How does an antibody grip a surface of β-strands where aromatic rings, charged side chains and backbone hydrogen-bonding groups lie side by side? Nonpolar patches benefit from being covered, while polar groups need partners to replace the water they lose. That is the problem posed by this site on a lactococcin 972 family bacteriocin from Mycetocola.

The target sequence, possibly one domain of the protein: MQYPAEGGFWQYGFKNAAIRSYYTVNRVHGSTVVLNGSETVRSVDTAPQKKSVAEKPALNYWGNDDAYYYRVL

The starting antibody Fv: VH: EVKLEESGAELVRPGASVTLSCAASGYFIFYGSIHWVKQPPVGGLEWIGTLDARTGKTAYNQNFKGRATLTADKSSSTAYMELRSLTSEDSAVYYCTRGVVLYFPHSTTITLDYWGQGTSVTVSS VL: DIQMTQSPSSLSASLGGKVTITCQSSQDISDRLGWYQHKPGKGPRLLIHYASLLEPDIPSRFSGSGSGRDYSFSISNLEPEDTATYYCLQLRKLPLTFGAGTKLELK

Computed backbone of the complex, before any changes:
Amino acid sequence: MQYPAEGGFWQYGFKNAAIRSYYTVNRVHGSTVVLNGSETVRSVDTAPQKKSVAEKPALNYWGNDDAYYYRVL
Amino acid sequence: EVKLEESGAELVRPGASVTLSCAASGYFIFYGSIHWVKQPPVGGLEWIGTLDARTGKTAYNQNFKGRATLTADKSSSTAYMELRSLTSEDSAVYYCTRGVVLYFPHSTTITLDYWGQGTSVTVSS
Amino acid sequence: DIQMTQSPSSLSASLGGKVTITCQSSQDISDRLGWYQHKPGKGPRLLIHYASLLEPDIPSRFSGSGSGRDYSFSISNLEPEDTATYYCLQLRKLPLTFGAGTKLELK
């Protein structure tokens, strides 16, 4: 869990057989995960104070190349 | 669904001005930034400038500074570009596109993710 | 200003094949690079951002790589719909600047 300078809190990483990006902030926002550079899940634009959700099932596999990010609008 | 709808084709005379519009649907124009890009009949793409719709801050390519003005209207969720003192070299297709800042754990970048269909401007005597 | 040198200017390739397009920037752009597909009568379509990350719903036969000043874009298993002009765009520094484009035709 991180507390971005943009506000709110951001939780990301691999857990329970999925890569995950969750963000809550008091601005319109979204979150995204990318598995191995090519399998991208991008949340919808999410209302202030609601949690944006991006999840992608992933094998618990040594060597995955994962990316996690968020946007604030 | 995010969409940017651009205004229709323009036929104008040299020395005149034109105002192009870019209407946002599926999101509100004041979220993020709007960029404008020129495609001449021959050649590639040239960035004109950007408007940060939240702050009103603008930046322009030097080639267009003083001739281009970027604005937006909150009530209609529409961005505008005015080009002044038109010449035949301004004949082109003009695109609007949405800019979004992306935040990674250790870096920040921008992307231009949704684009309008383009507006053709023809400047002829 | 950051200049983007894109090669080649045009390509002709066979269905099912693979092509590679390159962009070299005049200075380090630290992966702030997008790849776009452009078809006549339409706006450009973002395929890849941050040098290597695919946009949602873009087929994995499109890929991007590189770092610093040297970037590559590849399309494998070429399909007729891939006929288009492709551009790189650097987003490191204003003014934003495009490569000159690569026109891809399928035989």

All structures and changes in binding described here come from computation, not measurement. Binder residues carry HC (heavy chain) or LC (light chain), and unprefixed residues are the target's. Numbering is sequential along each chain. Each step modifies the working design, the best one so far.

What does LC Pro56→Thr do? It is computed to be unfavorable and is dropped. Both side chains rest against target Thr40 and Arg42 from CDR-L2, so contacts do not explain the difference. Proline's ring may help hold the loop in shape.

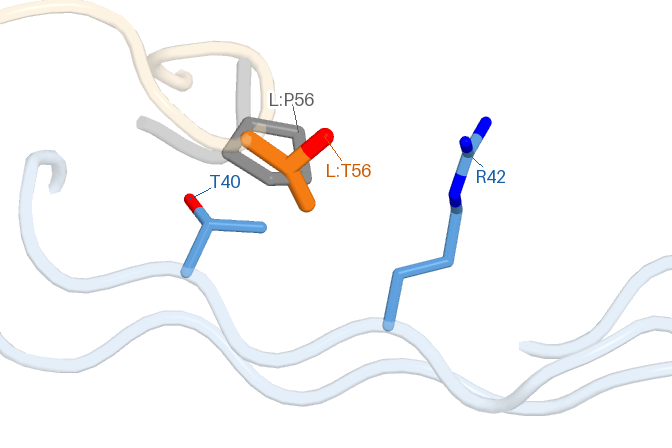
LC Pro56→Thr beside target Thr40 and Arg42, with the old side chain gray, the new one orange and the target blue. Here and below, any dashes link polar atoms that lie close in one sampled model; the description keeps to bonds found in a majority of the models.

How does LC Leu53→Ile fare? The calculation strongly disfavors it. This CDR-L2 leucine covers target Val34 and Ala67, whereas the variant cannot be placed reliably. Isoleucine is similarly nonpolar but branches nearer the backbone, so shape probably matters. Leucine stays.

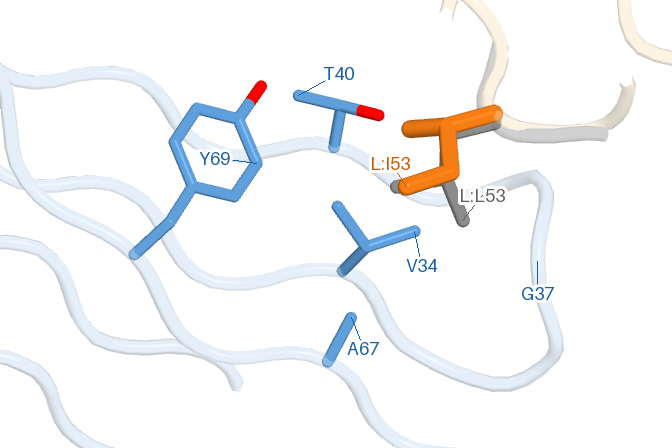
LC Leu53→Ile with target Val34, Ala67 and Tyr69.

What follows from HC Tyr103→Arg + HC Phe104→Tyr + LC Glu55→Lys? A large predicted loss, so none is kept. In CDR-H3, HC Tyr103 touches target Glu6, Tyr70 and Val72 and pairs with the Tyr70 backbone, while HC Phe104 leans on Tyr69. LC Glu55 forms a salt bridge with Arg42, which lysine would plausibly repel. The variant has no dependable binding geometry, and this step cannot apportion the blame.

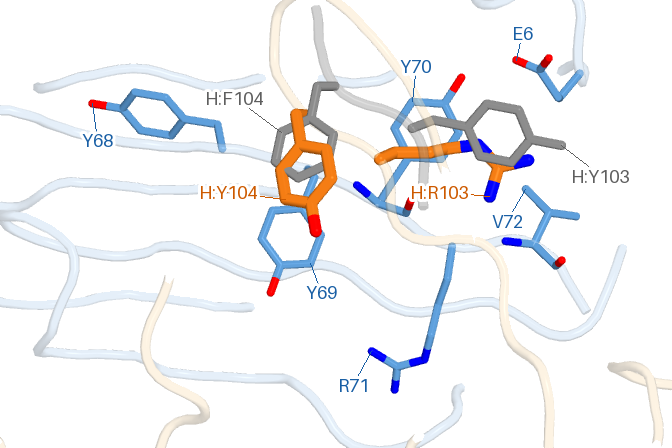
HC Tyr103→Arg + HC Phe104→Tyr laid onto the earlier pose, near target Glu6, Tyr69 and Tyr70.

What about HC Pro105→Lys + LC His49→Asn? The pair scores far below the working design and is discarded. The CDR-H3 proline lies against target Trp10 and Tyr12, and the framework histidine both touches and hydrogen-bonds to Tyr69. The new arrangement is uncertain, but a flexible cation and a small amide may be poor substitutes for rings against these aromatics.

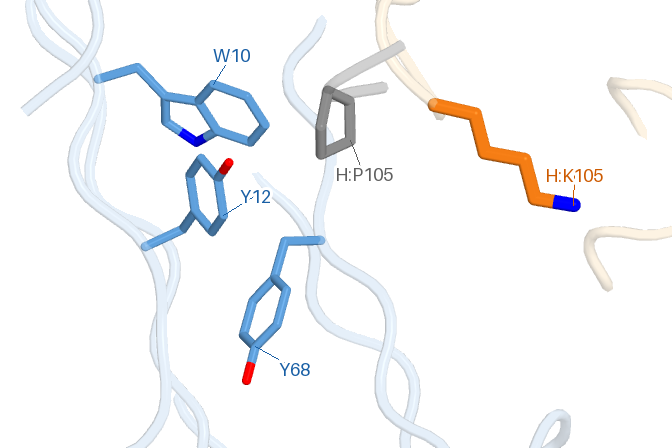
HC Pro105→Lys near target Trp10, Tyr12 and Tyr68.

How does HC Pro105→Phe compare? Its predicted effect is strongly negative, so proline remains. No convincing complex emerges, although phenylalanine might seem a natural partner for target Trp10 and Tyr12. Proline's compactness or backbone constraint probably counts for more than added nonpolar surface.

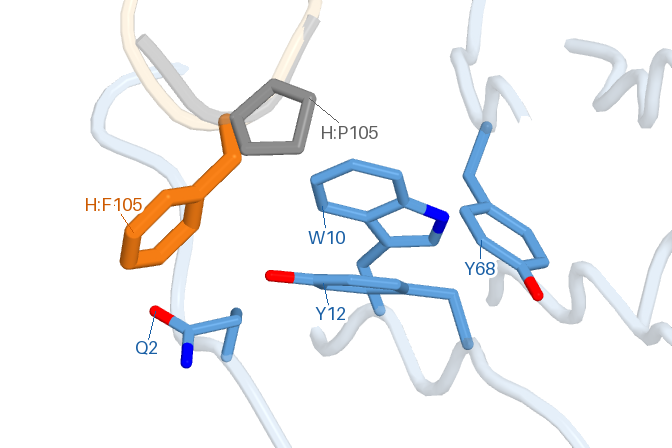
HC Pro105→Phe with target Gln2, Trp10, Tyr12 and Tyr68.

What does HC Phe104→Tyr do alone? It is heavily disfavored by the calculation and rejected. Phenylalanine sits against target Tyr69, yet one added hydroxyl leaves the binder without a reliable placement, perhaps through crowding or burial of an unpaired polar group. This replacement could by itself account for the loss in the earlier trio.

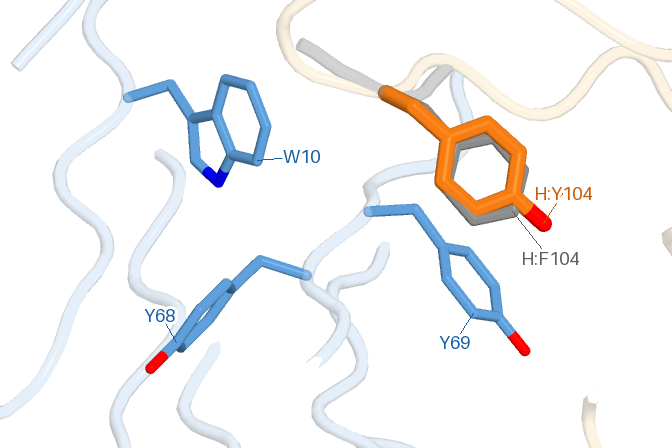
HC Phe104→Tyr beside target Trp10, Tyr68 and Tyr69.

What comes of HC Thr111→Val? A predicted gain, and valine enters the working design. Neither residue at this CDR-H3 position makes lasting contact with the target, and HC Tyr103 loses its contact with Val72. The interface offers no explanation, though exchanging a hydroxyl for a methyl may improve the loop's internal packing.

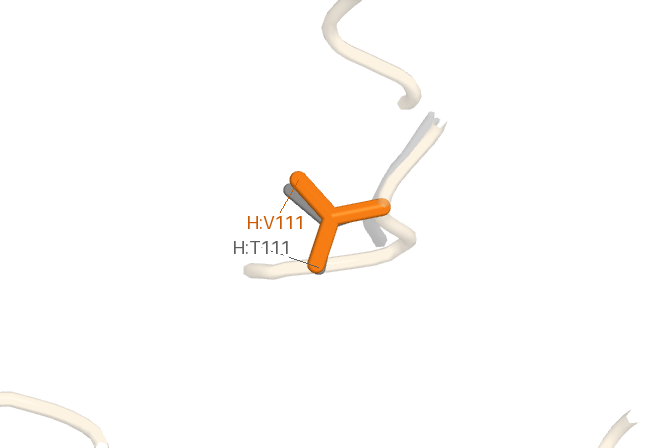
HC Thr111→Val, with no target residue close enough to draw.

Where does HC Leu102→Phe + HC Phe104→Leu + LC Leu54→Ile land? It scores far below the working design and is set aside. Both original HC residues press on target Tyr69, while LC Leu54 touches Ser38 and hydrogen-bonds through its backbone to Gly37 and Thr40. The variant's contacts cannot be trusted. No single cause is isolated, but keeping these positions nonpolar is evidently not enough.

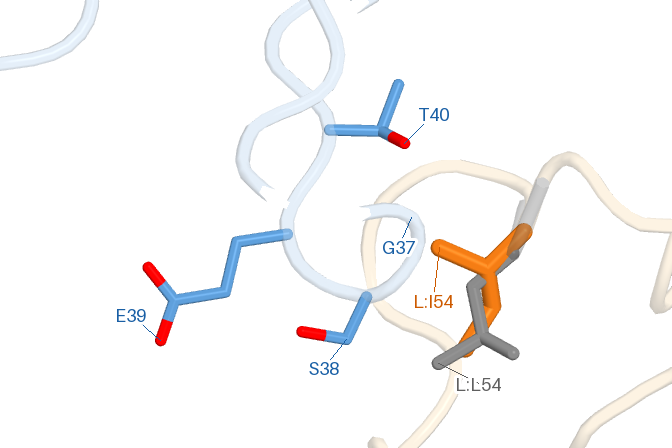
LC Leu54→Ile alongside target Gly37, Ser38, Glu39 and Thr40.

What happens with HC His106→Asp + LC Leu91→Asp? The pair is computed to be favorable, and both are carried forward. These CDR-H3 and CDR-L3 positions have no persistent target contact before or after. Added negative charge might complement the site's arginines at a distance or alter the loops, but neither replacement can be credited alone.

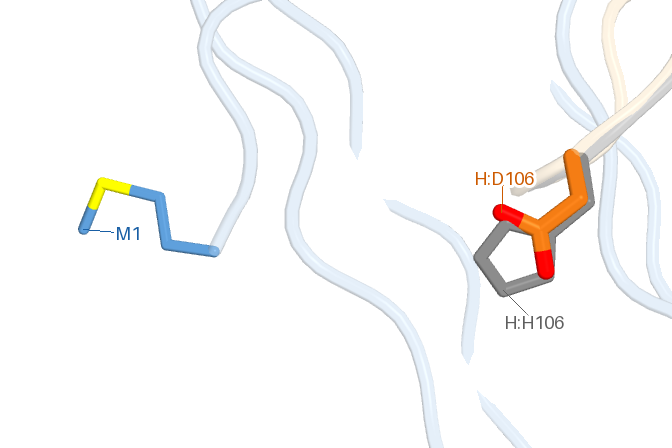
HC His106→Asp near target Met1.

How is HC Gly32→Asn + HC Arg54→Gly judged? The calculation strongly disfavors it, and neither is retained. In CDR-H1, glycine only grazes target Leu73, whereas asparagine packs against it and hydrogen-bonds to the Val72 backbone. In CDR-H2, removing arginine takes a like charge away from Arg27. However, HC Tyr31 shifts from Val28 to Arg27, HC Val100 leaves Arg71, and LC Glu55 loses its salt bridge with Arg42. These wider disruptions may outweigh the local benefits.

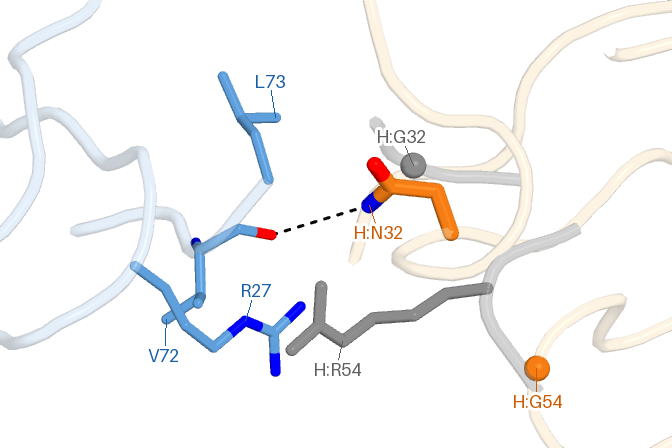
HC Gly32→Asn + HC Arg54→Gly with target Arg27, Val72 and Leu73.

What is the effect of HC Tyr31→His + HC Arg54→Pro + HC Leu102→Val? The predicted effect is sharply negative, and the working design stands. Histidine keeps the contacts with target Val28 and Leu73, valine still meets Tyr69, and proline just brushes Arg27. HC Asp52 gains a salt bridge with Arg27, and CDR-H3 gains contacts with Val72. Yet LC His49 loses its hydrogen bond to Tyr69, and LC Leu53 leaves Val34 and Ala67, suggesting that heavy-chain gains come at the light chain's expense.

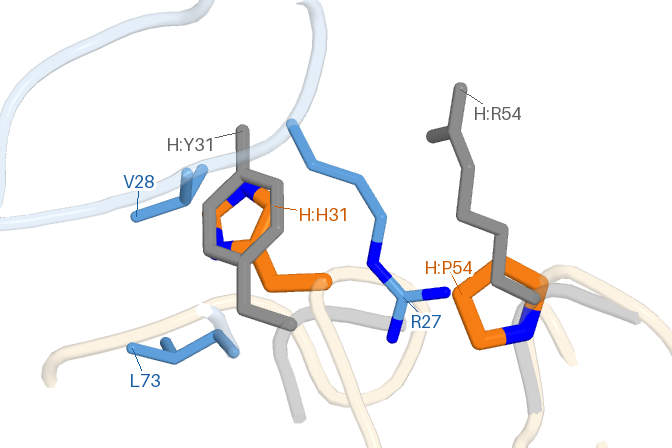
HC Tyr31→His + HC Arg54→Pro near target Arg27, Val28 and Leu73, with the old binder laid onto the new pose.

What does HC Ile110→Val change? It scores about level with the working design and is not adopted. Neither side chain steadily engages the target from this CDR-H3 position, which fits the indifference to one carbon fewer.

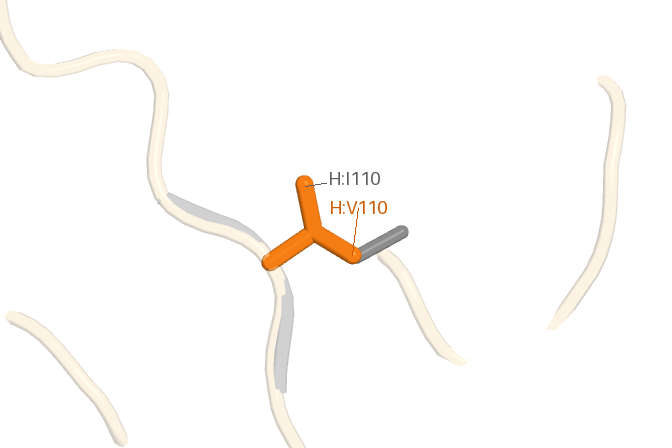
HC Ile110→Val, with no target residue within drawing range.

How does HC Gly32→Ser + HC Leu102→Glu + LC Leu53→Asn turn out? It brings a large predicted loss and is dropped. Originally the glycine skims target Leu73, HC Leu102 meets Tyr69, and LC Leu53 covers Val34 and Ala67. The variant yields no credible arrangement. Making two nonpolar contacts polar is a likely cost, though serine may contribute too.

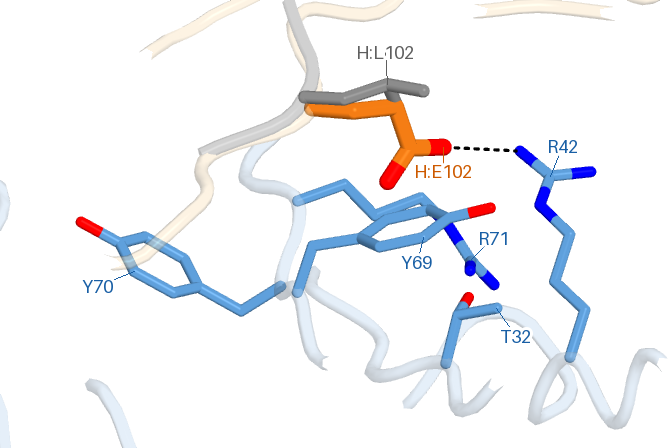
HC Leu102→Glu among target Arg42, Tyr69 and Arg71.

And LC Leu54→Phe? The predicted effect is roughly neutral, so leucine is retained. Phenylalanine preserves the contact with target Ser38 and the hydrogen bonds to Gly37 and Thr40. Those bonds use the binder's backbone, which may explain why a larger side chain is tolerated.

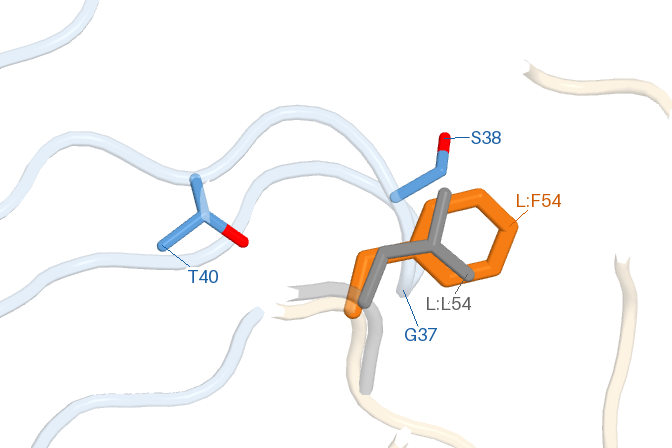
LC Leu54→Phe beside target Gly37, Ser38 and Thr40.

What results from HC Tyr103→Ile + LC His49→Pro? The combination is computed to be highly unfavorable and is rejected. Isoleucine maintains the contacts with target Glu6 and Tyr70, including the backbone pairing, but proline scarcely reaches Tyr69 and loses the hydrogen bond. A salt bridge from HC Arg98 to Asp45 and a backbone bond from HC Val101 to Val72 appear without compensating. Suspicion falls on the proline, although it is not tested alone.

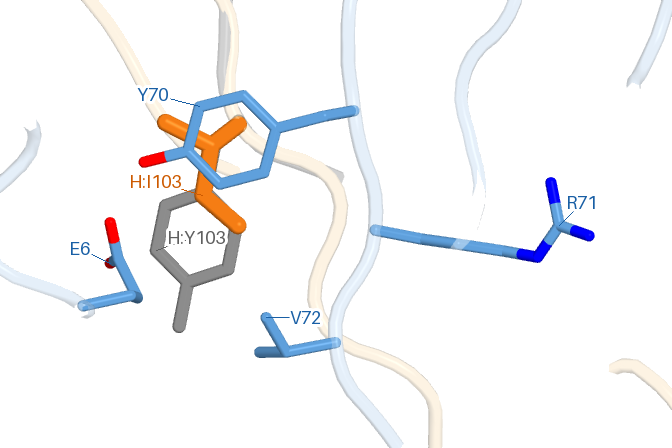
HC Tyr103→Ile with target Glu6, Tyr70, Arg71 and Val72.

Where does HC Tyr103→Thr fall? The calculation finds little difference, and tyrosine stays. Threonine gives up target Glu6 but keeps both packing and backbone pairing with Tyr70, while the HC Pro105 backbone gains a hydrogen bond to Gln2. The aromatic ring thus seems dispensable here.

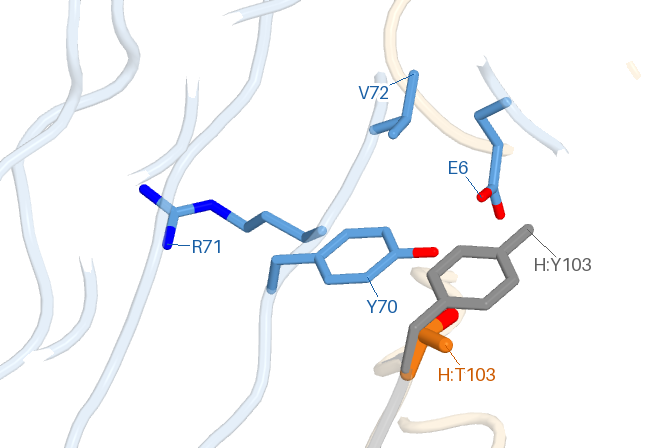
HC Tyr103→Thr near target Glu6 and Tyr70.

What does HC Ile29→Ala + HC Ile110→Val + LC Leu54→Phe bring? It scores above the working design, and all three are kept. Neither HC position holds a steady target contact before or after, and LC Phe54 reproduces leucine's interactions. Elsewhere, HC Phe28 settles against target Val28, Asp45 and Thr46, while LC Leu53 loses Val34. Because the other two replacements are neutral singly, alanine may be letting its CDR-H1 neighbor reach the target, though a joint effect remains possible.

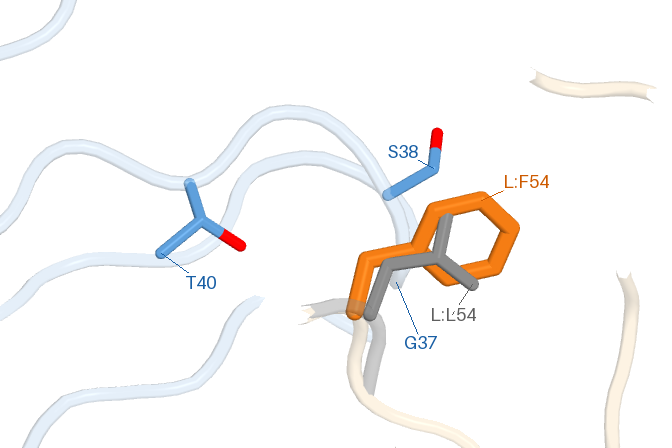
LC Leu54→Phe with target Gly37, Ser38 and Thr40.

The best design overall combines HC Ile29→Ala + HC His106→Asp + HC Ile110→Val + HC Thr111→Val + LC Leu54→Phe + LC Leu91→Asp. It scores far above the start, and its interface is predicted with confidence.

Its sequence: VH: EVKLEESGAELVRPGASVTLSCAASGYFAFYGSIHWVKQPPVGGLEWIGTLDARTGKTAYNQNFKGRATLTADKSSSTAYMELRSLTSEDSAVYYCTRGVVLYFPDSTTVVLDYWGQGTSVTVSS VL: DIQMTQSPSSLSASLGGKVTITCQSSQDISDRLGWYQHKPGKGPRLLIHYASLFEPDIPSRFSGSGSGRDYSFSISNLEPEDTATYYCLQDRKLPLTFGAGTKLELK

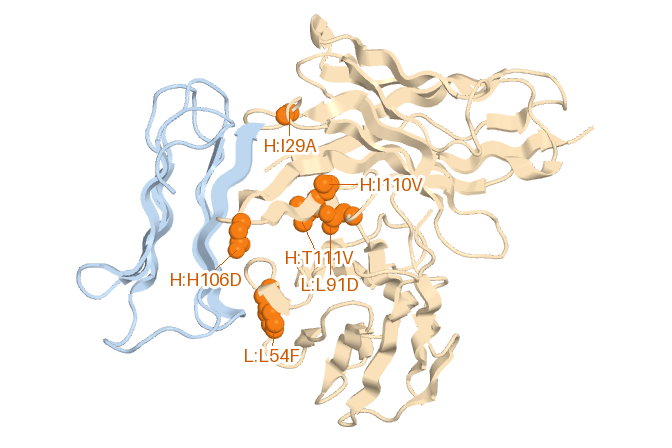
The final complex, with the target pale blue, the binder pale orange and side chains that differ from the start as orange spheres.

The predictions favor a binder that surrounds target Tyr69 with closely fitted side chains: leucine at HC 102, phenylalanine at HC 104 and a hydrogen-bonding histidine at LC 49. They favor proline at HC 105 against Trp10 and Tyr12, leucine at LC 53 against Ala67, and glutamate at LC 55 with proline at LC 56 beside Arg42. Aromatic HC Phe28 and HC Tyr31, nonpolar HC Val100 and the salt bridge from HC Arg98 to Asp45 round out the modelled interface. Some of these preferences rest only on contacts or combined replacements.

HC 103 and LC 54 hydrogen-bond through their backbones and accept some variation, namely threonine and phenylalanine respectively. Every predicted gain includes replacements without steady target contact, making the supporting loop positions the most promising places to explore. The calculations argue against even small changes in shape at LC 53 or HC 104, against replacing the contact prolines, and against gaining new polar bonds at the cost of the light chain's existing hold.